The target is a transglutaminase-like superfamily protein from Eubacteriales.

Target sequence: MMPDPWPERPDLDDYLRHDDIIDYDDPLIEEAVEQITDGLKDNISKAQAIYEFVRDQIFHSFQINATSITIKASEVLEKGHGTCYAQAHLLAALMRAAGIPCGLCYQIRKDQDDSDGKRLIVHGFNAVYIEEIGKWIRLDASRSIEEYNPSFDFEREASELEVDTQAGEHDDPVVYINPSKTIIKTLRKYDNIEDLKKNMPDKY

Starting nanobody binder, numbered sequentially along the chain: QLQLVESGGGLVQAGGSMRLSCAASRDIETFEVGWHRQAPGKQRELVAKIFVLDISYADSVKGRFTISRDNTKNTVYLQMNSLKVEDTAVYYCAAIDLFFNQEYWGQGTQVTVSS

Structure prediction before any mutation:
Amino acid sequence: MMPDPWPERPDLDDYLRHDDIIDYDDPLIEEAVEQITDGLKDNISKAQAIYEFVRDQIFHSFQINATSITIKASEVLEKGHGTCYAQAHLLAALMRAAGIPCGLCYQIRKDQDDSDGKRLIVHGFNAVYIEEIGKWIRLDASRSIEEYNPSFDFEREASELEVDTQAGEHDDPVVYINPSKTIIKTLRKYDNIEDLKKNMPDKY
Amino acid sequence: QLQLVESGGGLVQAGGSMRLSCAASRDIETFEVGWHRQAPGKQRELVAKIFVLDISYADSVKGRFTISRDNTKNTVYLQMNSLKVEDTAVYYCAAIDLFFNQEYWGQGTQVTVSS
């Protein structure tokens, strides 16, 4: 059982701001939110639709061997792909544009692409504050589920984020307002997905 | 905007081979890209399509045609082998952004297969 998420700051308004990375003032983001949440009235339904959109419509950059590295939310949406970090940026932008407080979360996890070693790298994802539930819920849009489940289940989604501490994995319960500067610096350092894949960050 | 330019068409003998290219003005790696053809007096038909890792072919070309892509060149190819006179058509490249429901079409390239 994982500990409850701990927001970096208590003020929910801090998790609704846009910036150069979570750039939800971009018209592309505004149009997408309008389409995704069309006809939805409550924050649970909106959060579910936004989460499912990123999970199902945004490809992981390594999986498709993408030719670019996306960073800011509008770029992720325009190009249709991103690493777990970039997908977390897009999820935060869409949630915040819909009025749902959303932050960034990080864990140290085994590198799924390192078949020979036990390399540990940073995994990025999100937490959202759901008013109707009255608490923060962790969500990971980048870890696709092999078995399709048509019903959204916040408790099942959170359970998939459990870490194996005996393998050296580590959970950070903090919900950050801004993306890690260390992660952003790494994403900007490389020109292609192949080099990024070889140099995945182990700190945030 | 996205522009698509087909090339590689021309005259070829039956039994021969030809490769068509569709060059895009920007990356299209997450678009659904397809080759369509329209023979004289016939309706346009889908020949082959690629969407990320999913590839499908019309029954009439399966085993003879291969769709592929080079994302570093923003280009999608149609390799056509064992060509038949009935493959004679104008071949069009189309790219579809499925989320925003936006379609882009090239101008077409003529393929003529002579007996």
């Amino acid at each position: 059982m994982m500990p409850d998420p701990w927001p970096e700051r208590p003020d929910l308004d801090d998790y609704l701001r846009h910036d150069d990375i979570i750039d939800y003032d971009d018209p592309l983001i505004e149009e997408a939110v309008e389409q995704i949440t069309d006809g939805l009235k409550d924050n649970i339904s909106k959060a579910q639709a936004i989460y499912e959109f990123v999970r199902d419509q945004i490809f992981h950059s390594f999986q498709i061997n993408a030719t670019s590295i996306t960073i800011k939310a509008s770029e992720v949406l325009e190009k249709g792909h991103g690493t777990c970090y970039a997908q977390a940026h897009l999820l935060a932008a869409l949630m915040r544009a819909a009025g749902i407080p959303c932050g960034l979360c990080y864990q140290i996890r085994k590198d799924q692409d390192d078949s020979d070693g036990k390399r540990l790298i940073v995994h990025g994802f999100n937490a959202v504050y759901i008013e109707e539930i009255g608490k923060w819920i962790r969500l990971d849009a980048s870890r696709s589920i092999e078995e399709y489940n048509p019903s959204f289940d916040f408790e099942r989604e959170a359970s998939e984020l459990e870490v194996d501490t005996q393998a050296g994995e580590h959970d950070d319960p903090v919900v950050y307002i801004n993306p890690s500067k260390t992660i952003i610096k790494t994403l900007r350092k490389y020109d292609n997905i192949e080099d990024l894949k070889k140099n995945m960050p182990d700190k945030y | 905007q996205l522009q698509l330019v087909e090339s590689g068409g021309g005259l070829v003998q039956a039994g021969g081979s030809m490769r068509l290219s569709c060059a895009a003005s920007r990356d299209i790696e997450t678009f659904e890209v397809g080759w369509h053809r329209q023979a004289p007096g016939k309706q346009r038909e889908l020949v082959a399509k690629i969407f990320v890792l999913d590839i499908s072919y019309a029954d009439s070309v399966k085993g003879r045609f291969t769709i592929s892509r080079d994302n570093t060149k923003n280009t999608v190819y149609l390799q056509m082998n064992s060509l038949k006179v009935e493959d004679t058509a104008v071949y069009y490249c189309a790219a579809i952004d499925l989320f925003f429901n936006q379609e882009y079409w090239g101008q077409g390239t003529q393929v003529t297969v002579s007996s």

All structures and effects on binding described here come from computational prediction, not from laboratory measurement.

## Variant 1: L98Y

The starting sequence serves as the first working design. L98Y replaces a leucine in the binder's CDR3 loop that has no consistent contact with the target. The predicted outcome is a loss of affinity.

The variant cannot be placed reliably on the target, so the contacts do not explain the loss. The edit is not kept.

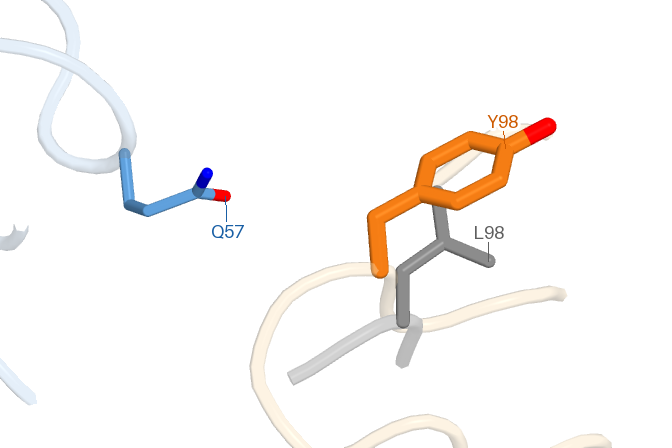
L98Y and target Q57, with the old side chain in gray, the new one in orange and the target residue in blue. The close-ups each come from a single predicted structure, whose polar contacts are dashed; the text counts only contacts that most of the models share.

## Variant 2: F99Y

F99Y adds a hydroxyl to a CDR3 phenylalanine that rests against target I36 and F53. This change is predicted to decrease the binder's affinity for the target.

No dependable bound structure emerges. The two target side chains are nonpolar, so a likely reason is that the hydroxyl finds neither room nor a hydrogen-bond partner there. The working design keeps F99.

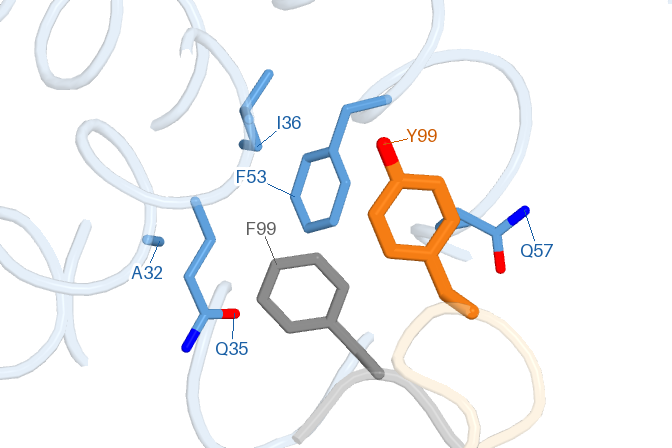
F99Y with target A32, Q35, I36, F53 and Q57.

## Variant 3: T30N

T30N alters a CDR1 threonine that lies against target loop residues F59 and G80 and hydrogen-bonds to the backbone of target K79. If this edit is introduced, binding is expected to weaken.

The binder's placement becomes uncertain. Asparagine can form hydrogen bonds, but it lacks threonine's methyl group and holds its polar atoms farther out, so it probably cannot supply both the packing and the bond. T30 stays.

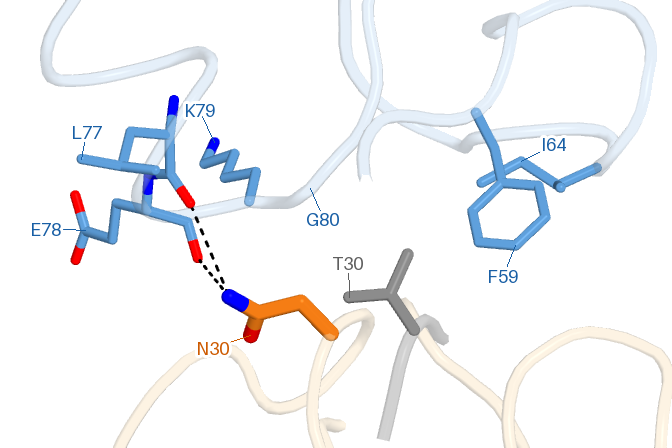
T30N with target F59, I64 and L77 through G80.

## Variant 4: F51L

F51L puts leucine in place of a CDR2 phenylalanine that contacts target F59. Following this edit, predicted binding is about the same.

L51 makes no lasting contact with the target, which suggests that the pairing of the two aromatic rings contributes little. The working design retains F51.

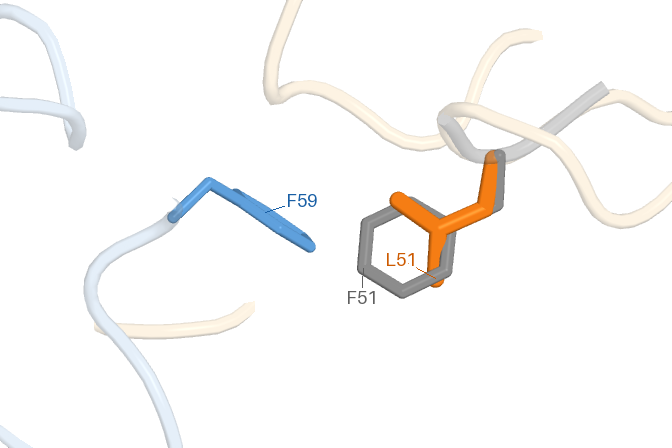
F51L with target F59.

## Variant 5: D97F

D97F exchanges a CDR3 aspartate, which has no stable target contact, for phenylalanine. The predicted outcome is a large gain of affinity.

F97 only grazes L77 and E78 on a target helix. Elsewhere, binder R26 gains a salt bridge with target E78, and binder F100 gains contact with target A32. The ring's own contacts seem too light to explain the gain. Removing a negative charge near E78 may also help, as may a better seating of the neighboring binder residues. D97F enters the working design.

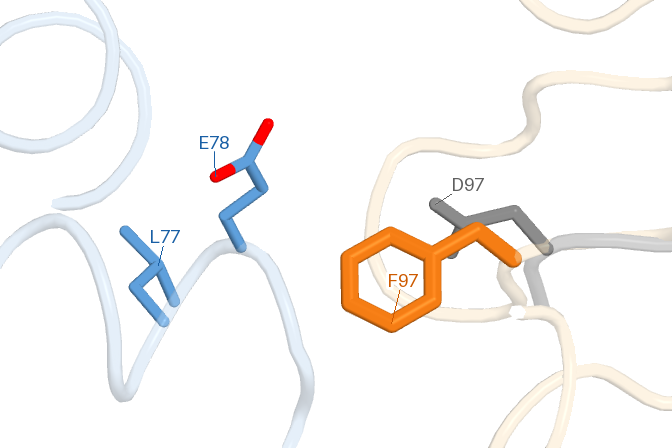
D97F with target L77 and E78.

## Variant 6: F99I

F99I places a smaller, branched side chain in CDR3, where the phenylalanine now touches target A32, Q35, I36 and F53. The change increases the binder's computed affinity.

Of those partners, I99 keeps only F53, and the salt bridge from binder R26 to target E78 is lost. The contacts therefore do not account for the improvement, although a compact nonpolar group may fit here with less strain than a ring. F99I is carried forward with D97F.

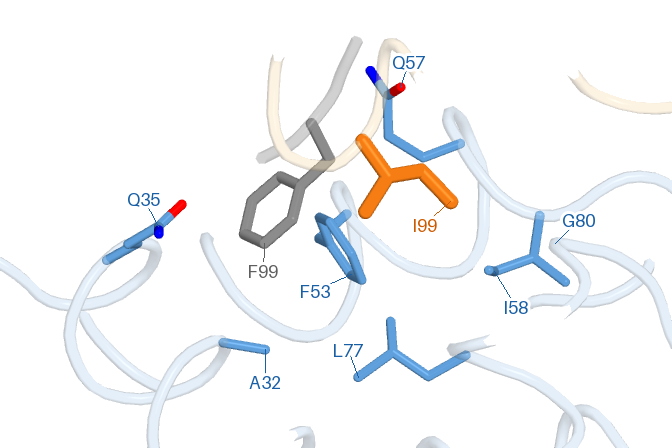
F99I with target A32, Q35, F53, Q57, I58, L77 and G80.

## Variant 7: E29F and V52I

This variant combines E29F in CDR1 with V52I in CDR2. Binder E29 lies along target loop residues A66 and T67 and hydrogen-bonds to both the backbone and side chain of T67, while binder V52 contacts target F59 and I64. If both edits are introduced, binding is expected to weaken sharply.

The prediction gives no trustworthy arrangement of the complex. Phenylalanine cannot replace the glutamate's hydrogen bonds, and isoleucine may crowd its neighbors, but the two effects cannot be separated. Neither edit is kept.

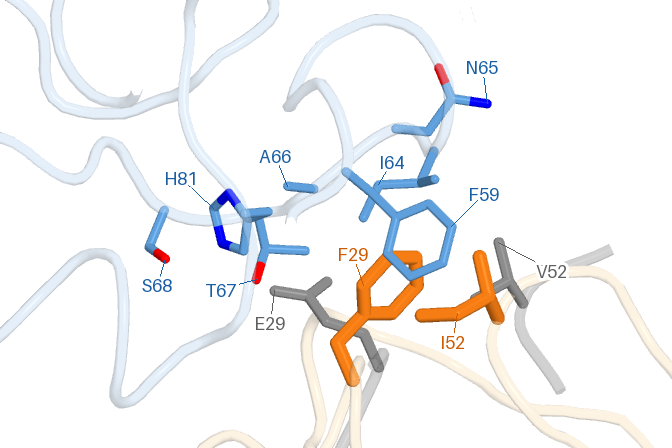
E29F and V52I with target F59, I64 through S68, and H81.

## Variant 8: F97L and F100N

F97L and F100N remove two rings from CDR3. Binder F97 brushes target L77, E78 and G80, and binder F100 sits against the target's helical residues L28, A32 and L77. Following these edits, modelled binding is greatly reduced.

The binder has no well-defined position on the target. A polar asparagine is probably a poor match for the nonpolar patch under residue 100, though the edit at 97 may share responsibility. The working design is unchanged.

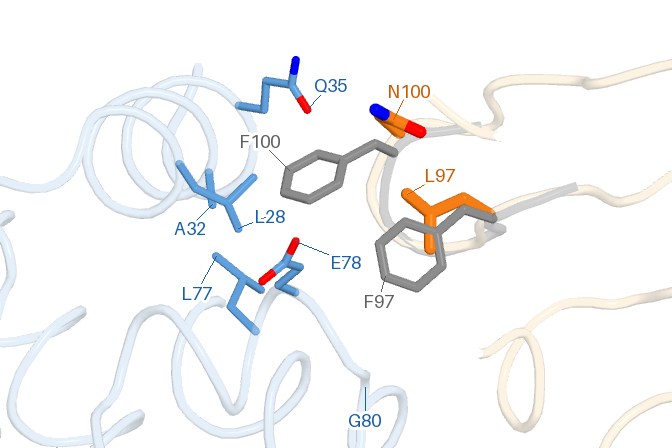
F97L and F100N with target L28, A32, Q35, L77, E78 and G80.

## Variant 9: I99R

I99R puts a long, positively charged side chain in place of the CDR3 isoleucine that contacts target F53. The predicted outcome is a large loss of affinity.

R99 leaves F53, lying against target Q57 and hydrogen-bonding to its backbone. Binder F100 trades its contact with target L28 for Q35 and F53. The new hydrogen bond apparently does not repay the cost of disturbing the nonpolar packing and bringing a charge into it. I99 stays.

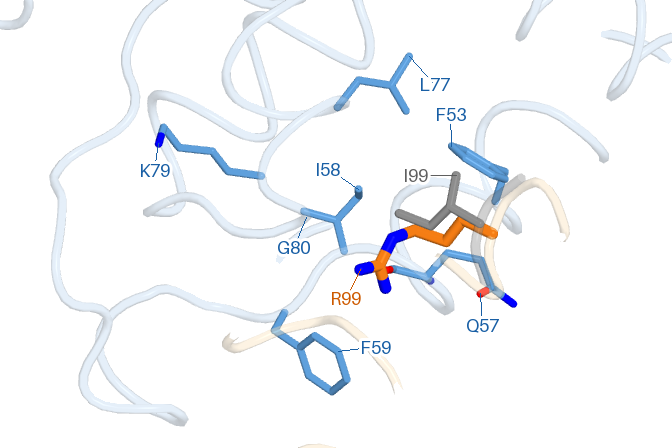
I99R with target F53, Q57, I58, F59, L77, K79 and G80.

## Variant 10: D27Y and F97L

D27Y replaces the CDR1 aspartate that forms a salt bridge with target K79, and F97L replaces the CDR3 ring that lightly touches target L77, E78 and G80. Together, these changes strongly decrease the binder's predicted affinity.

Y27 rests on K79 and hydrogen-bonds to its backbone, while L97 has no persistent contact. Binder R26 loses a hydrogen bond to the target E78 backbone, binder T30 loses contact with target H81, and binder F100 gains target Q35. Loss of the charge pair, the ring or both could be responsible. Both variants containing F97L fare much worse, but neither isolates it. The edits are set aside.

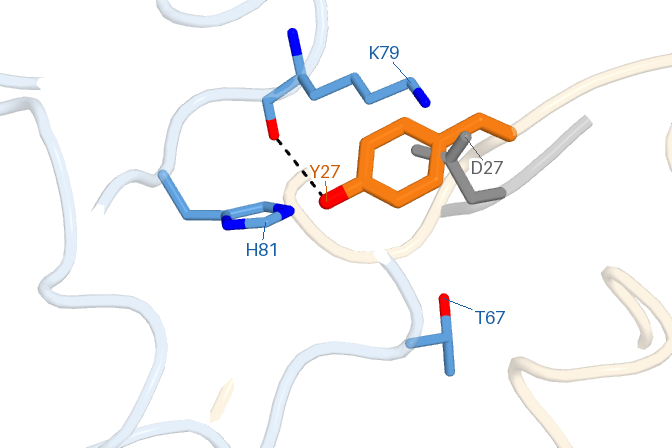
D27Y with target T67, K79 and H81.

## Variant 11: E29L

E29L substitutes a nonpolar side chain for the CDR1 glutamate that contacts target A66 and hydrogen-bonds to T67. With this edit in the binder, binding is expected to weaken greatly.

L29 lies against target I64 and A66 without the bonds to T67. Binder D27 loses its salt bridge to target K79, binder R26 swaps its backbone hydrogen bond at target E78 for a salt bridge, and binder F100 gains target Q35. The glutamate's polar contacts likely help position CDR1 in a way that nonpolar packing cannot. E29 is retained.

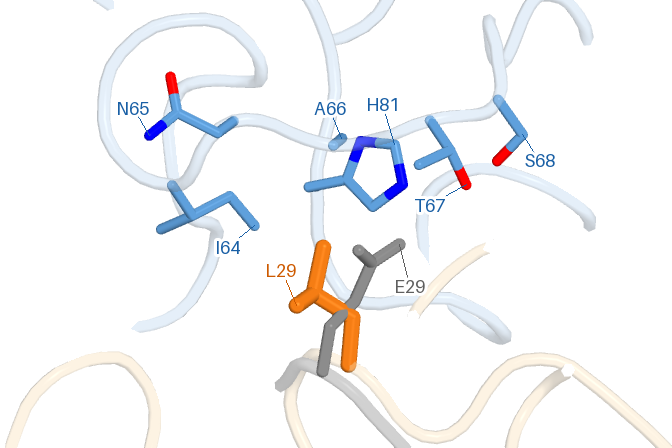
E29L with target I64 through S68 and H81.

## Variant 12: E29Q

E29Q keeps the approximate shape of the glutamate bonded to target T67 but removes its charge. Following this edit, predicted binding is reduced.

Q29 contacts target I64 and hydrogen-bonds to the backbones of I64, N65 and T67. However, the salt bridge from binder D27 to target K79 disappears, as does the bond from binder R26 to the target E78 backbone. The loss is smaller than with leucine, suggesting that hydrogen bonding helps here and that the carboxylate holds CDR1 best. The working design keeps E29.

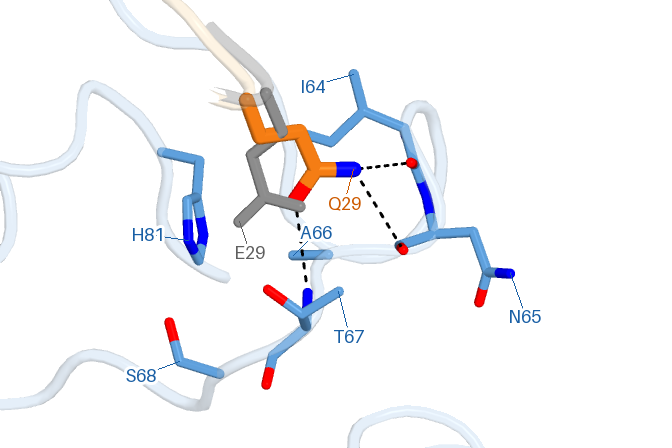
E29Q with target I64 through S68 and H81.

## Variant 13: F51L

F51L is now applied to a working design containing D97F and F99I, in which the CDR2 phenylalanine still meets target F59. The predicted outcome is essentially no change in affinity.

This time L51 maintains the contact with F59. Since the outcome is similar with or without that contact, position 51 appears to accept either nonpolar residue. F51 remains.

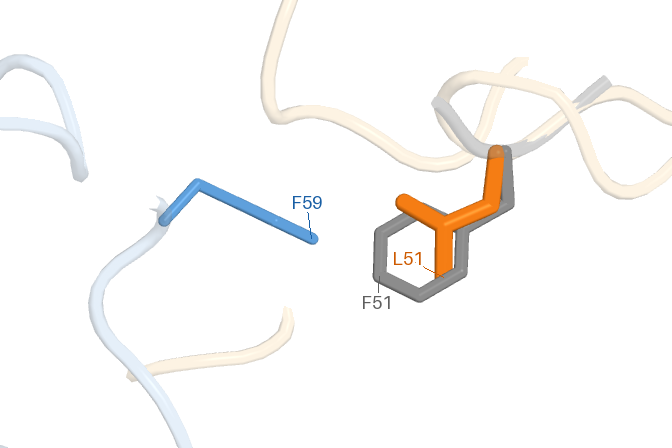
F51L with target F59.

## Variant 14: L98Y and F100L

L98Y and F100L both fall in CDR3. Binder L98 has no regular target partner, while F100 covers target L28, A32 and L77. The paired change increases the binder's predicted affinity.

Y98 just reaches target Q57, and L100 retains L28 and L77. Binder F97 now settles against target G80, binder I99 adds target Q57, and binder R26 regains its salt bridge with target E78, which suggests a closer overall fit. L98Y alone is unfavorable in the starting design, so either its effect depends on the surrounding residues or F100L outweighs it. Both edits join the working design.

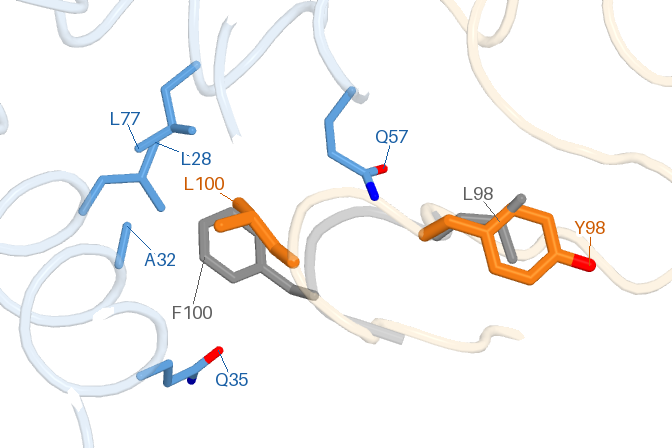
L98Y and F100L with target L28, A32, Q35, Q57 and L77.

## Variant 15: D27P

D27P introduces proline into CDR1, where the aspartate lies against target K79 and forms a salt bridge with it. If this edit is made, binding is expected to weaken.

P27 makes only glancing contact with target T67, and binder R26 loses both its salt bridge and its backbone hydrogen bond to target E78. The missing charge pair with K79 is a likely cause, and proline's rigidity may also displace R26. The edit is not kept.

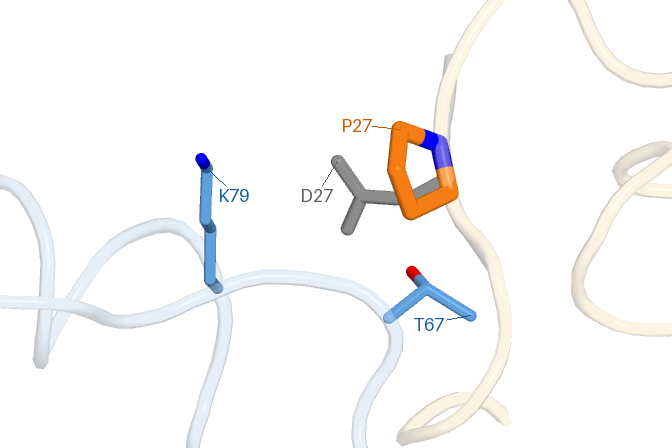
D27P with target T67 and K79.

## The resulting design

The best design overall is variant 14, which carries D97F, L98Y, F99I and F100L, all in CDR3. It is predicted to bind far better than the starting design, and its interface is modelled with confidence.

Final sequence: QLQLVESGGGLVQAGGSMRLSCAASRDIETFEVGWHRQAPGKQRELVAKIFVLDISYADSVKGRFTISRDNTKNTVYLQMNSLKVEDTAVYYCAAIFYILNQEYWGQGTQVTVSS

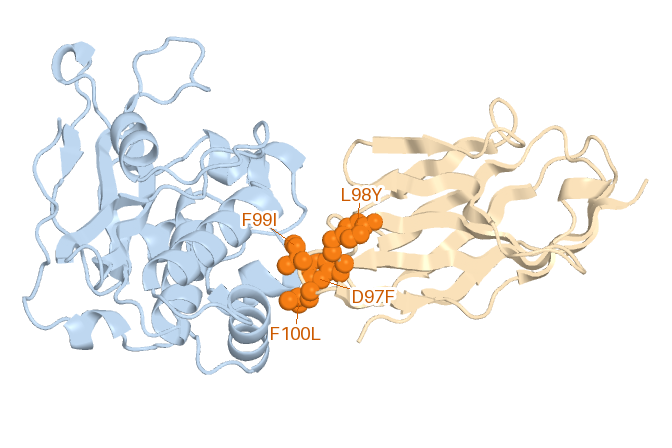
The whole final complex, with the target in pale blue, the binder in pale orange and the side chains that differ from the start as orange spheres.

## What the predictions favor

In CDR1, the predictions favor specific polar side chains. Binder R26 and D27 pair with the opposite charges of target E78 and K79. Binder E29 hydrogen-bonds to target T67, and the small T30 fits against target F59, G80 and H81 while bonding to the K79 backbone. In CDR2, nonpolar F51 and V52 meet target F59, with leucine serving about equally well at 51.

In CDR3, they favor nonpolar side chains of suitable size: phenylalanine over aspartate at 97, against target E78 through G80, and compact isoleucine at 99, against target F53, Q57, I58 and G80. Leucine at 100 covers target L28 and L77, although its benefit is seen only together with Y98.

The binder edits to avoid, on these predictions, are those that remove the carboxylate at 27 or 29, put asparagine at 30, or put tyrosine or arginine at 99. V52I, F97L and F100N are also suspect, but each appears only alongside another edit. Additional contacts are not enough to raise predicted affinity when they come at the expense of CDR1's polar bonds or CDR3's nonpolar fit.